# Mutating an antibody Fv against a Pseudomonas integrase

The target was an integrase from Pseudomonas, possibly a single domain of it: MAIKLKRSNLQEDKYVYTWKRDKGDGKYIGPLDRAKVDKDEGYEVLEFIENLMNVHRKDKLSDVHAVENVLHAPELSTVVSRSDLNIVAKAALRW

The starting Fv, numbered sequentially along each chain, was: VH: EVQLVESGGGLMRPGGSLKLSCAASGFTFSDYAMSWVRQTPEKRLEWVAYIKEDGSSAYYADTEKGRFTISRDNAKNTLYLQLSSLKIEDTAMYYCVRADSKHNVLDYWGQGTSVTVSS VL: DIKMTQSPSSMYASLGERVTFTCKASQDVGEAVSWFQQRPGKSPKTLIYRTSNLADGVPSRFSGSGSGQDYSLTISSLEYEDMGVYFCLQLKQRPLTFGGGTKLELK

Predicted starting complex, target first:
């Protein structure tokens, strides 16, 4: 069964996010084709992590935090495309 | 008009406790996260604590090591900071600050309340 | 912790001059940078958020820019009321950390 992540699964004690699609905010309209991940937007980060974990059949909270840490690694600050982030995160985590 | 008014500061000895309050008006209090920021006698600004709009989560600077507790009462439009086990280095002007989590901004500051810890 | 470095600690400028404040982060902060003004004897006031967005009620002579580790605040034409200390803040990671400030004094 596919996992579903929620806001409380992220490390908000470490990473600061905007939450643009909170209840009552209306429809989220991200970049066309969703080619990039906004690493500062909590719902975009959740969606990225959820998809990557489901593809690789990961289900632990520690896996959520591991992907989250990769997304925010300073050496990856210029890597923002969804396709590149999938590749880099898979490699970094040996998934 | 957004207004934030802090109170409850004073002169304390090390080991003492104080509870700071911040009365908010001019906006829907429960729509905004809140923060405490302090300014030391050397004029450095230090983030102290942050609390979500509904009070469900709170975050603290590591230097506090569980000595401070941020809380809010949305029915009374009031933010609190419980200071415990006070140290001389906690001497500062304590500011109540409104946060807009949609834009990731600390957008309004109160006038501050002074806490002095000396032996 | 992310360190925010502001230098110099003070500047002198004349009315009408263009003034630029700089702030350097110890790592990339993803443009999550705000700027604050503190006039003598007053509490801080938010000028700029997310690098370049002007806060409500802030005059258009203020602007912000930057990316990665390097951020700046510019006053296009200095006015008398702009005297005070200017602070940057990174909001990328907790703990939120401020720069040490740059004091602006009029000649």

All structures and outcomes here were predicted computationally, and none was tested by experiment.

## CDR-L3 and the heavy-chain loops

Step 1 combined heavy-chain K52->D with light-chain L96->I and was predicted to impair binding. Heavy-chain K52, in CDR-H2, had formed a salt bridge with target E12 while lying near the like charge of target R7. The aspartate paired with target K23 instead. In CDR-L3, the isoleucine lost the leucine's faint contact with target V16. Either change could have been responsible, and the starting design remained the running best.

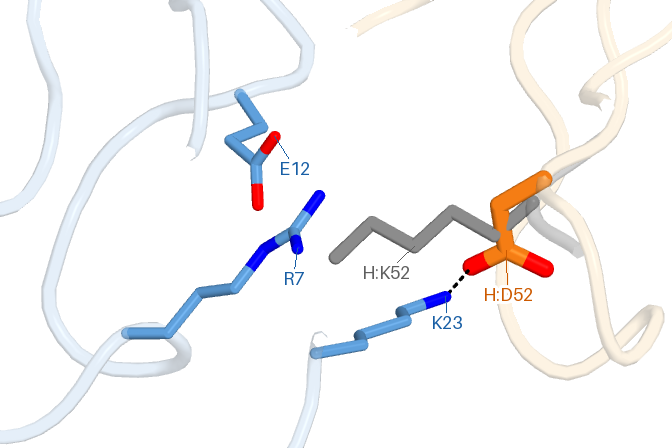
Heavy-chain K52->D, with the old side chain in gray, the new one in orange, and target R7, E12 and K23 in blue. Here and below, any dashes link polar atoms that lie close in one sampled model; only those that persist from model to model count as bonds in the text.

In step 2, heavy-chain N104->G and light-chain K92->Y left predicted binding about the same. N104, in CDR-H3, had only grazed target V16 and T18, so glycine had little contact to lose. The light-chain tyrosine kept the backbone hydrogen bond to target V16, but replaced a salt bridge to target D40 with packing against it and a hydrogen bond to target H72. Light-chain R50 picked up a salt bridge with D40, which may have compensated. Neither mutation was kept.

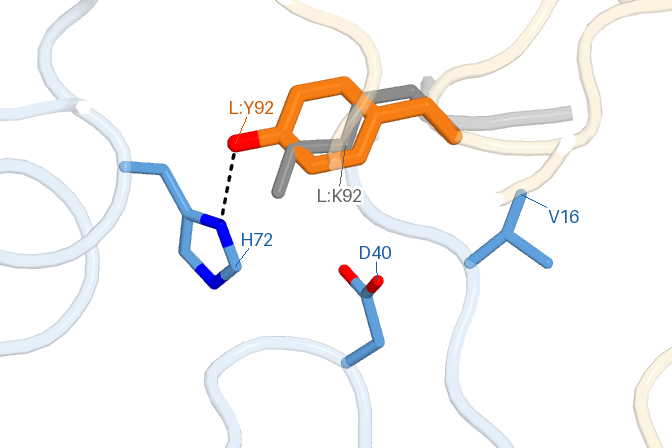
Light-chain K92->Y with target V16, D40 and H72.

Step 3 tried heavy-chain S101->F with light-chain Q93->W, a pair strongly disfavored by the calculation. The serine, in CDR-H3, had brushed target Y17, T18 and W19, and the glutamine, in CDR-L3, had rested against target Y15. The variant could not be placed reliably on the target, so there were no new contacts to interpret. One or both aromatic rings may have been too bulky, and the pair was dropped.

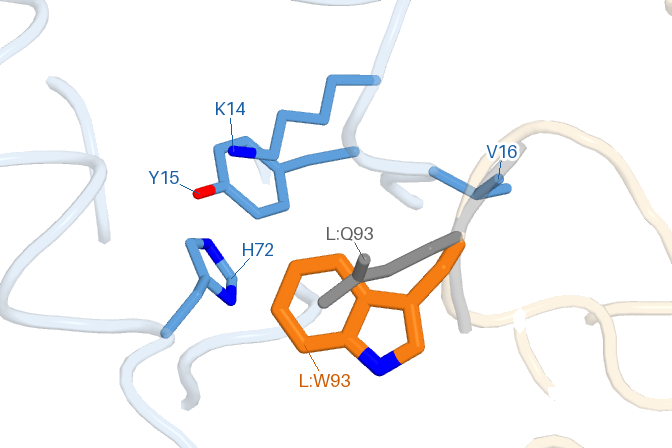
Light-chain Q93->W, overlaid on the earlier design's pose, with target K14, Y15, V16 and H72.

Light-chain Q93->A and L96->Y, in step 4, gave a large predicted loss. Again the binding pose was uncertain. Alanine would have removed most of the side chain lying against target Y15, while tyrosine might have crowded the spot where leucine just reached target V16. These possibilities could not be separated, and the starting design stayed.

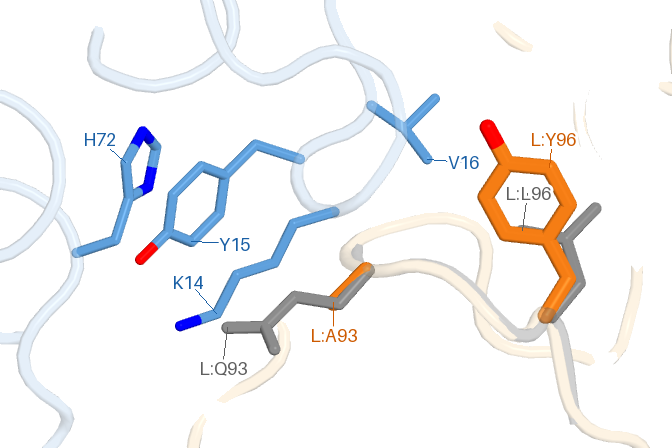
Light-chain Q93->A and L96->Y, overlaid on the earlier design's pose, with target K14, Y15, V16 and H72.

## CDR-H3 and CDR-H2

Step 5, heavy-chain H103->D alone, was predicted to improve binding. The histidine had made only marginal contact with target T18, whereas the aspartate formed a salt bridge with target K20, and neighboring heavy-chain N104 settled against T18. A carboxylate suits a nearby lysine, although removing the histidine may itself have helped the loop fit. This variant became the running best.

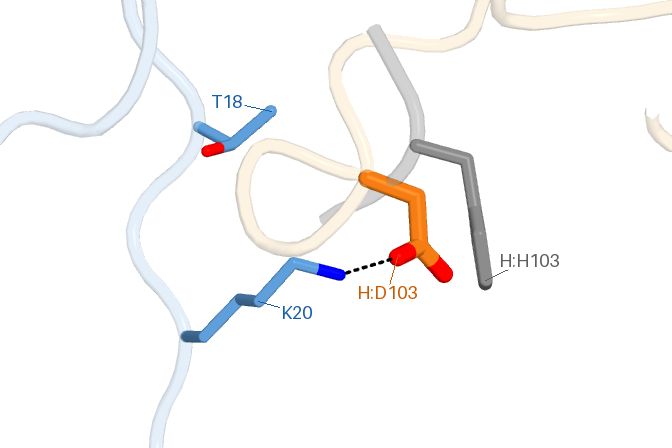
Heavy-chain H103->D with target T18 and K20.

Heavy-chain K52->R, in step 6, made no appreciable difference to predicted binding. The arginine gave up the salt bridge to target E12 and packed against target R7, with the like charges still close. Arginines can stack despite their charge, so the new contact may have offset the lost one. The mutation was not carried forward.

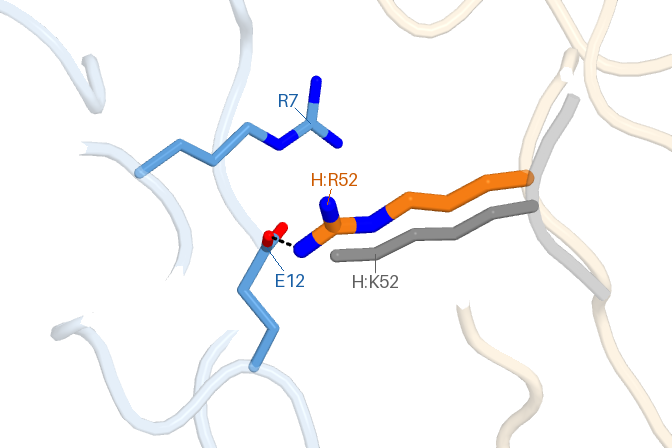
Heavy-chain K52->R with target R7 and E12.

Step 7 paired heavy-chain S101->D with light-chain Q93->L, and the calculation favored it. In the running best, the serine had made a backbone hydrogen bond with target W19. The aspartate kept that bond, packed against W19, and formed salt bridges with target R7 and R21. Nearby, heavy-chain E53 also paired with R21, heavy-chain K102 leaned on it, and heavy-chain N104 hydrogen-bonded to the backbone of target Y17. The light-chain leucine lay against target Y15 as the glutamine had. The contacts pointed to the aspartate, but this step could not divide the credit. Both mutations entered the running best.

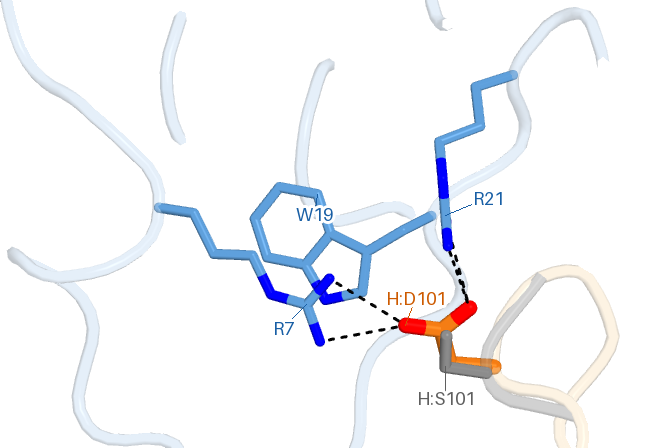
Heavy-chain S101->D with target R7, W19 and R21.

In step 8, heavy-chain D101->T produced a predicted loss. Threonine preserved the backbone bond to target W19, but lost the packing there and the salt bridges to target R7 and R21. Heavy-chain E53 and K102 also lost their contacts with R21. Since nothing else was mutated, this showed that the side chain mattered in the model, probably by placing a negative charge between the arginines. The aspartate stayed.

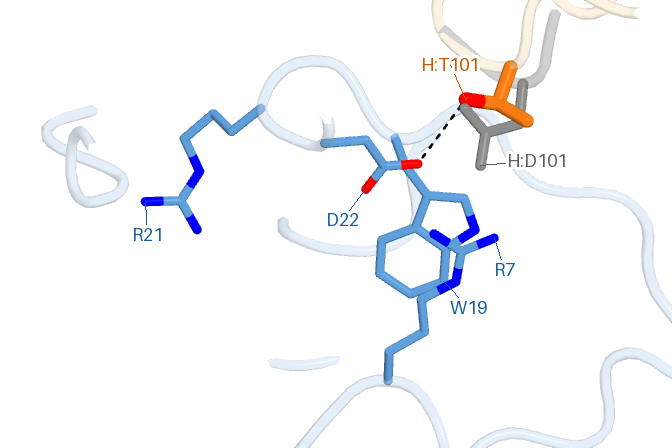
Heavy-chain D101->T with target R7, W19, R21 and D22.

Step 9 introduced heavy-chain N104->W, which was predicted to impair binding. Tryptophan retained the hydrogen bond to the target Y17 backbone and the contact with target T18, and added packing against target V16. Meanwhile, heavy-chain D103 lost its salt bridge to target K20, and heavy-chain K102 came to lie against that lysine. The large ring may have shifted the loop at a cost that the extra packing did not repay. It was discarded.

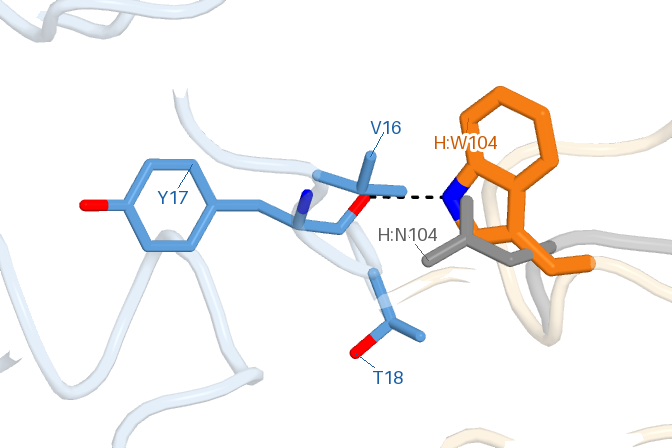
Heavy-chain N104->W with target V16, Y17 and T18.

Heavy-chain K52->R with light-chain L91->V, in step 10, was roughly neutral in the calculation. The arginine again traded the salt bridge with target E12 for packing against target R7. In CDR-L3, valine skimmed target V16 just as leucine had, so shortening this peripheral side chain seemed to matter little. The running best was unchanged.

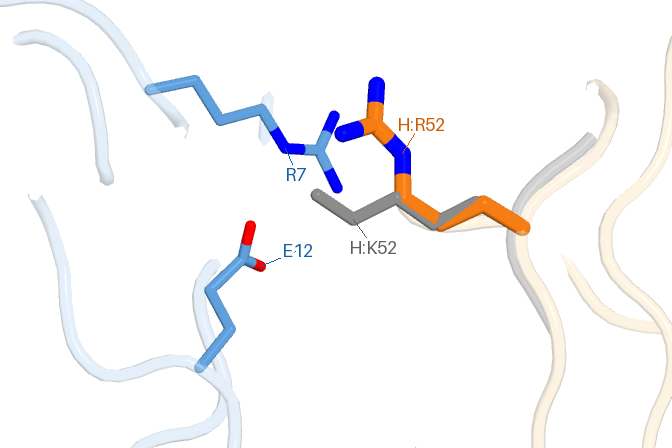
Heavy-chain K52->R beside target R7 and E12.

Step 11 made heavy-chain D103->N, and predicted binding held about level. Asparagine lost the salt bridge to target K20 and only brushed target T18, while heavy-chain N104 lost its hydrogen bond to the target Y17 backbone. The contacts did not explain this tolerance. It suggested that the gain in step 5 owed more to replacing histidine with a smaller polar residue than to the charge. The running best kept D103.

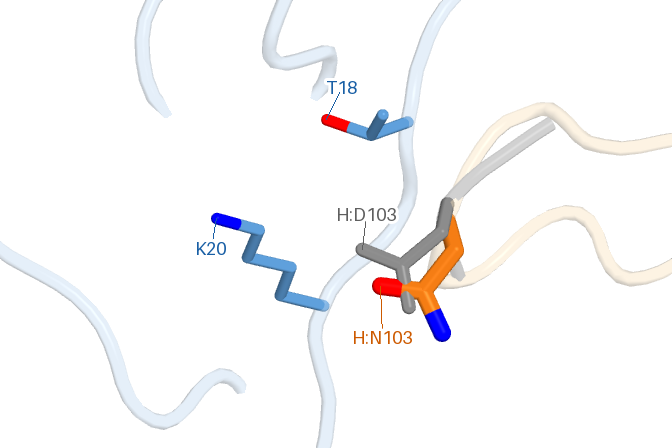
Heavy-chain D103->N with target T18 and K20.

In step 12, heavy-chain K52->R and A99->V together brought a predicted gain. The arginine made its familiar exchange of target E12 for target R7. Position 99, in CDR-H3, had no consistent target contact as either alanine or valine, but heavy-chain K102 gained packing against target W19 and K20. Because the earlier steps with this arginine had been neutral, the valine may have helped by shaping the loop, though it was never tested alone. The pair became part of the running best.

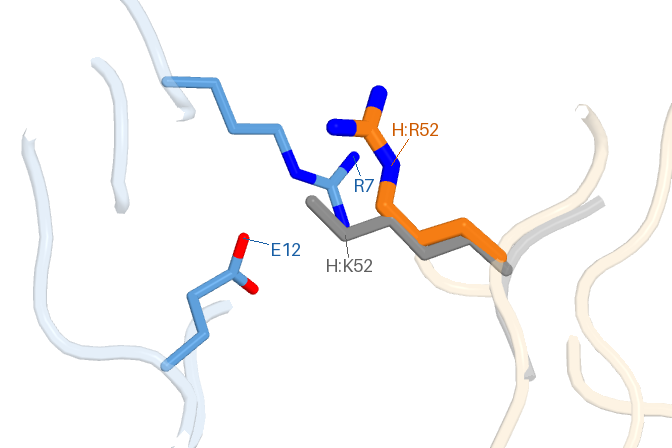
Heavy-chain K52->R shown with target R7 and E12.

## CDR-H2, CDR-H3 and the light-chain loops

Step 13 combined heavy-chain Y50->E and N104->S, with no clear predicted gain or loss. The CDR-H2 tyrosine had scarcely reached target R7, and the glutamate found no lasting partner. Serine maintained the asparagine's hydrogen bond to the target Y17 backbone, suggesting that a small polar residue sufficed. Elsewhere, light-chain R94 gained a hydrogen bond to the target Y15 backbone, while target K20 lost both its packing with heavy-chain K102 and its like-charge contact with light-chain R50. Neither mutation was retained.

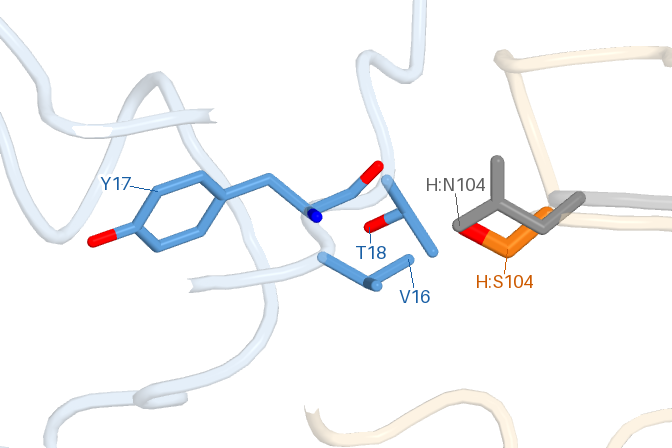
Heavy-chain N104->S with target V16, Y17 and T18.

Heavy-chain Y59->P and light-chain L91->I, in step 14, were disfavored by the calculation. Proline lay against target E12 and D13 as tyrosine had, and isoleucine made fuller contact with target V16. Heavy-chain R52 and E53 gained salt bridges to target E12 and R7, respectively, and heavy-chain S57 hydrogen-bonded to E12. These contacts did not account for the loss. Proline might have strained the CDR-H2 backbone, but its effect was not isolated. The running best stood.

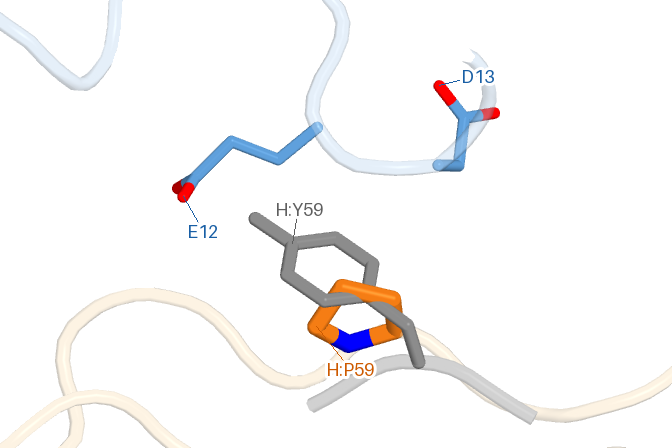
Heavy-chain Y59->P with target E12 and D13.

Step 15 tried heavy-chain R52->K with light-chain L96->N and left predicted binding essentially unchanged. Lysine recovered the salt bridge to target E12 while still packing against target R7, and asparagine grazed target V16 as leucine had. Heavy-chain K102 exchanged its packing against target W19 for a backbone hydrogen bond to target K20. This supported the idea that either basic residue could serve at heavy-chain position 52. The pair was not adopted.

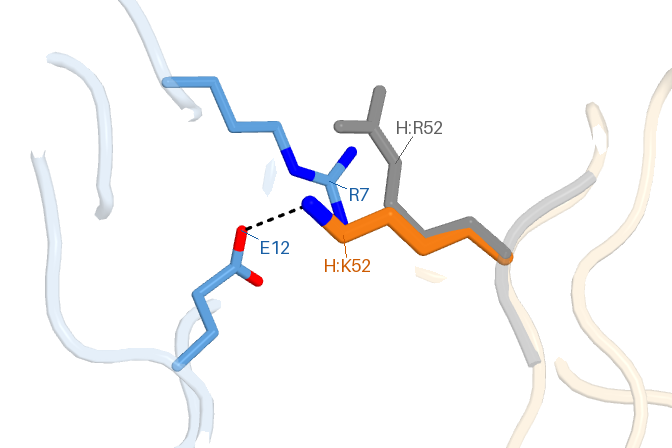
Heavy-chain R52->K with target R7 and E12.

In step 16, light-chain G30->P and L96->I were neither favored nor disfavored. In CDR-L1, glycine had lightly touched target D40, and proline added only a glancing contact with target S77. Isoleucine remained at the fringe of target V16, and heavy-chain K102 made the same exchange as in step 15. Both mutated sites appeared peripheral, and the running best was retained.

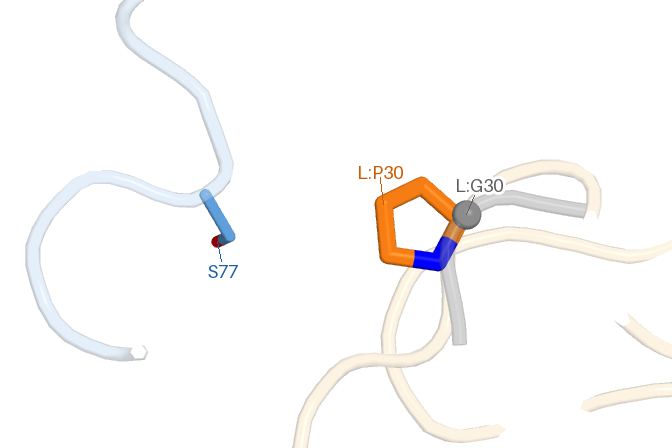
Light-chain G30->P with target S77.

## The whole interface

The overall best design came from step 12 and was predicted to bind far better than the start. It carried heavy-chain K52->R, A99->V, S101->D and H103->D, plus light-chain Q93->L, and its interface was modelled with confidence.

Its sequence was: VH: EVQLVESGGGLMRPGGSLKLSCAASGFTFSDYAMSWVRQTPEKRLEWVAYIREDGSSAYYADTEKGRFTISRDNAKNTLYLQLSSLKIEDTAMYYCVRVDDKDNVLDYWGQGTSVTVSS VL: DIKMTQSPSSMYASLGERVTFTCKASQDVGEAVSWFQQRPGKSPKTLIYRTSNLADGVPSRFSGSGSGQDYSLTISSLEYEDMGVYFCLQLKLRPLTFGGGTKLELK

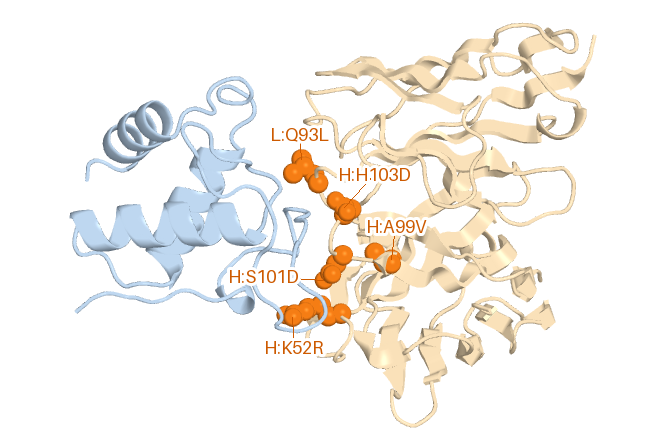
The whole final complex, with the target in pale blue, the binder in pale orange, and side chains that differ from the start as orange spheres.

The predictions favored a CDR-H3 fitted to target Y17 through R21. The clearest preference was for aspartate at heavy-chain 101, bridging target R7 and R21 while its backbone bonded to target W19. Heavy-chain E53 and K102 joined it around R21. Small polar residues suited heavy-chain 103 (aspartate or asparagine) and 104 (asparagine or serine). Heavy-chain 52 accepted lysine or arginine, and valine at heavy-chain 99 possibly helped indirectly.

Light-chain K92 and R94 made backbone hydrogen bonds with target V16 and K14, and a medium-sized leucine or glutamine at light-chain 93 covered target Y15. Light-chain R50 and K92 supplied positive charge to target D40, while light-chain D28 hydrogen-bonded to target S77.

The predictions argued against threonine at heavy-chain 101 and tryptophan at heavy-chain 104. With less certainty, because these came in pairs, they also argued against phenylalanine at heavy-chain 101, aspartate at heavy-chain 52, proline at heavy-chain 59, tryptophan or alanine at light-chain 93, and tyrosine at light-chain 96.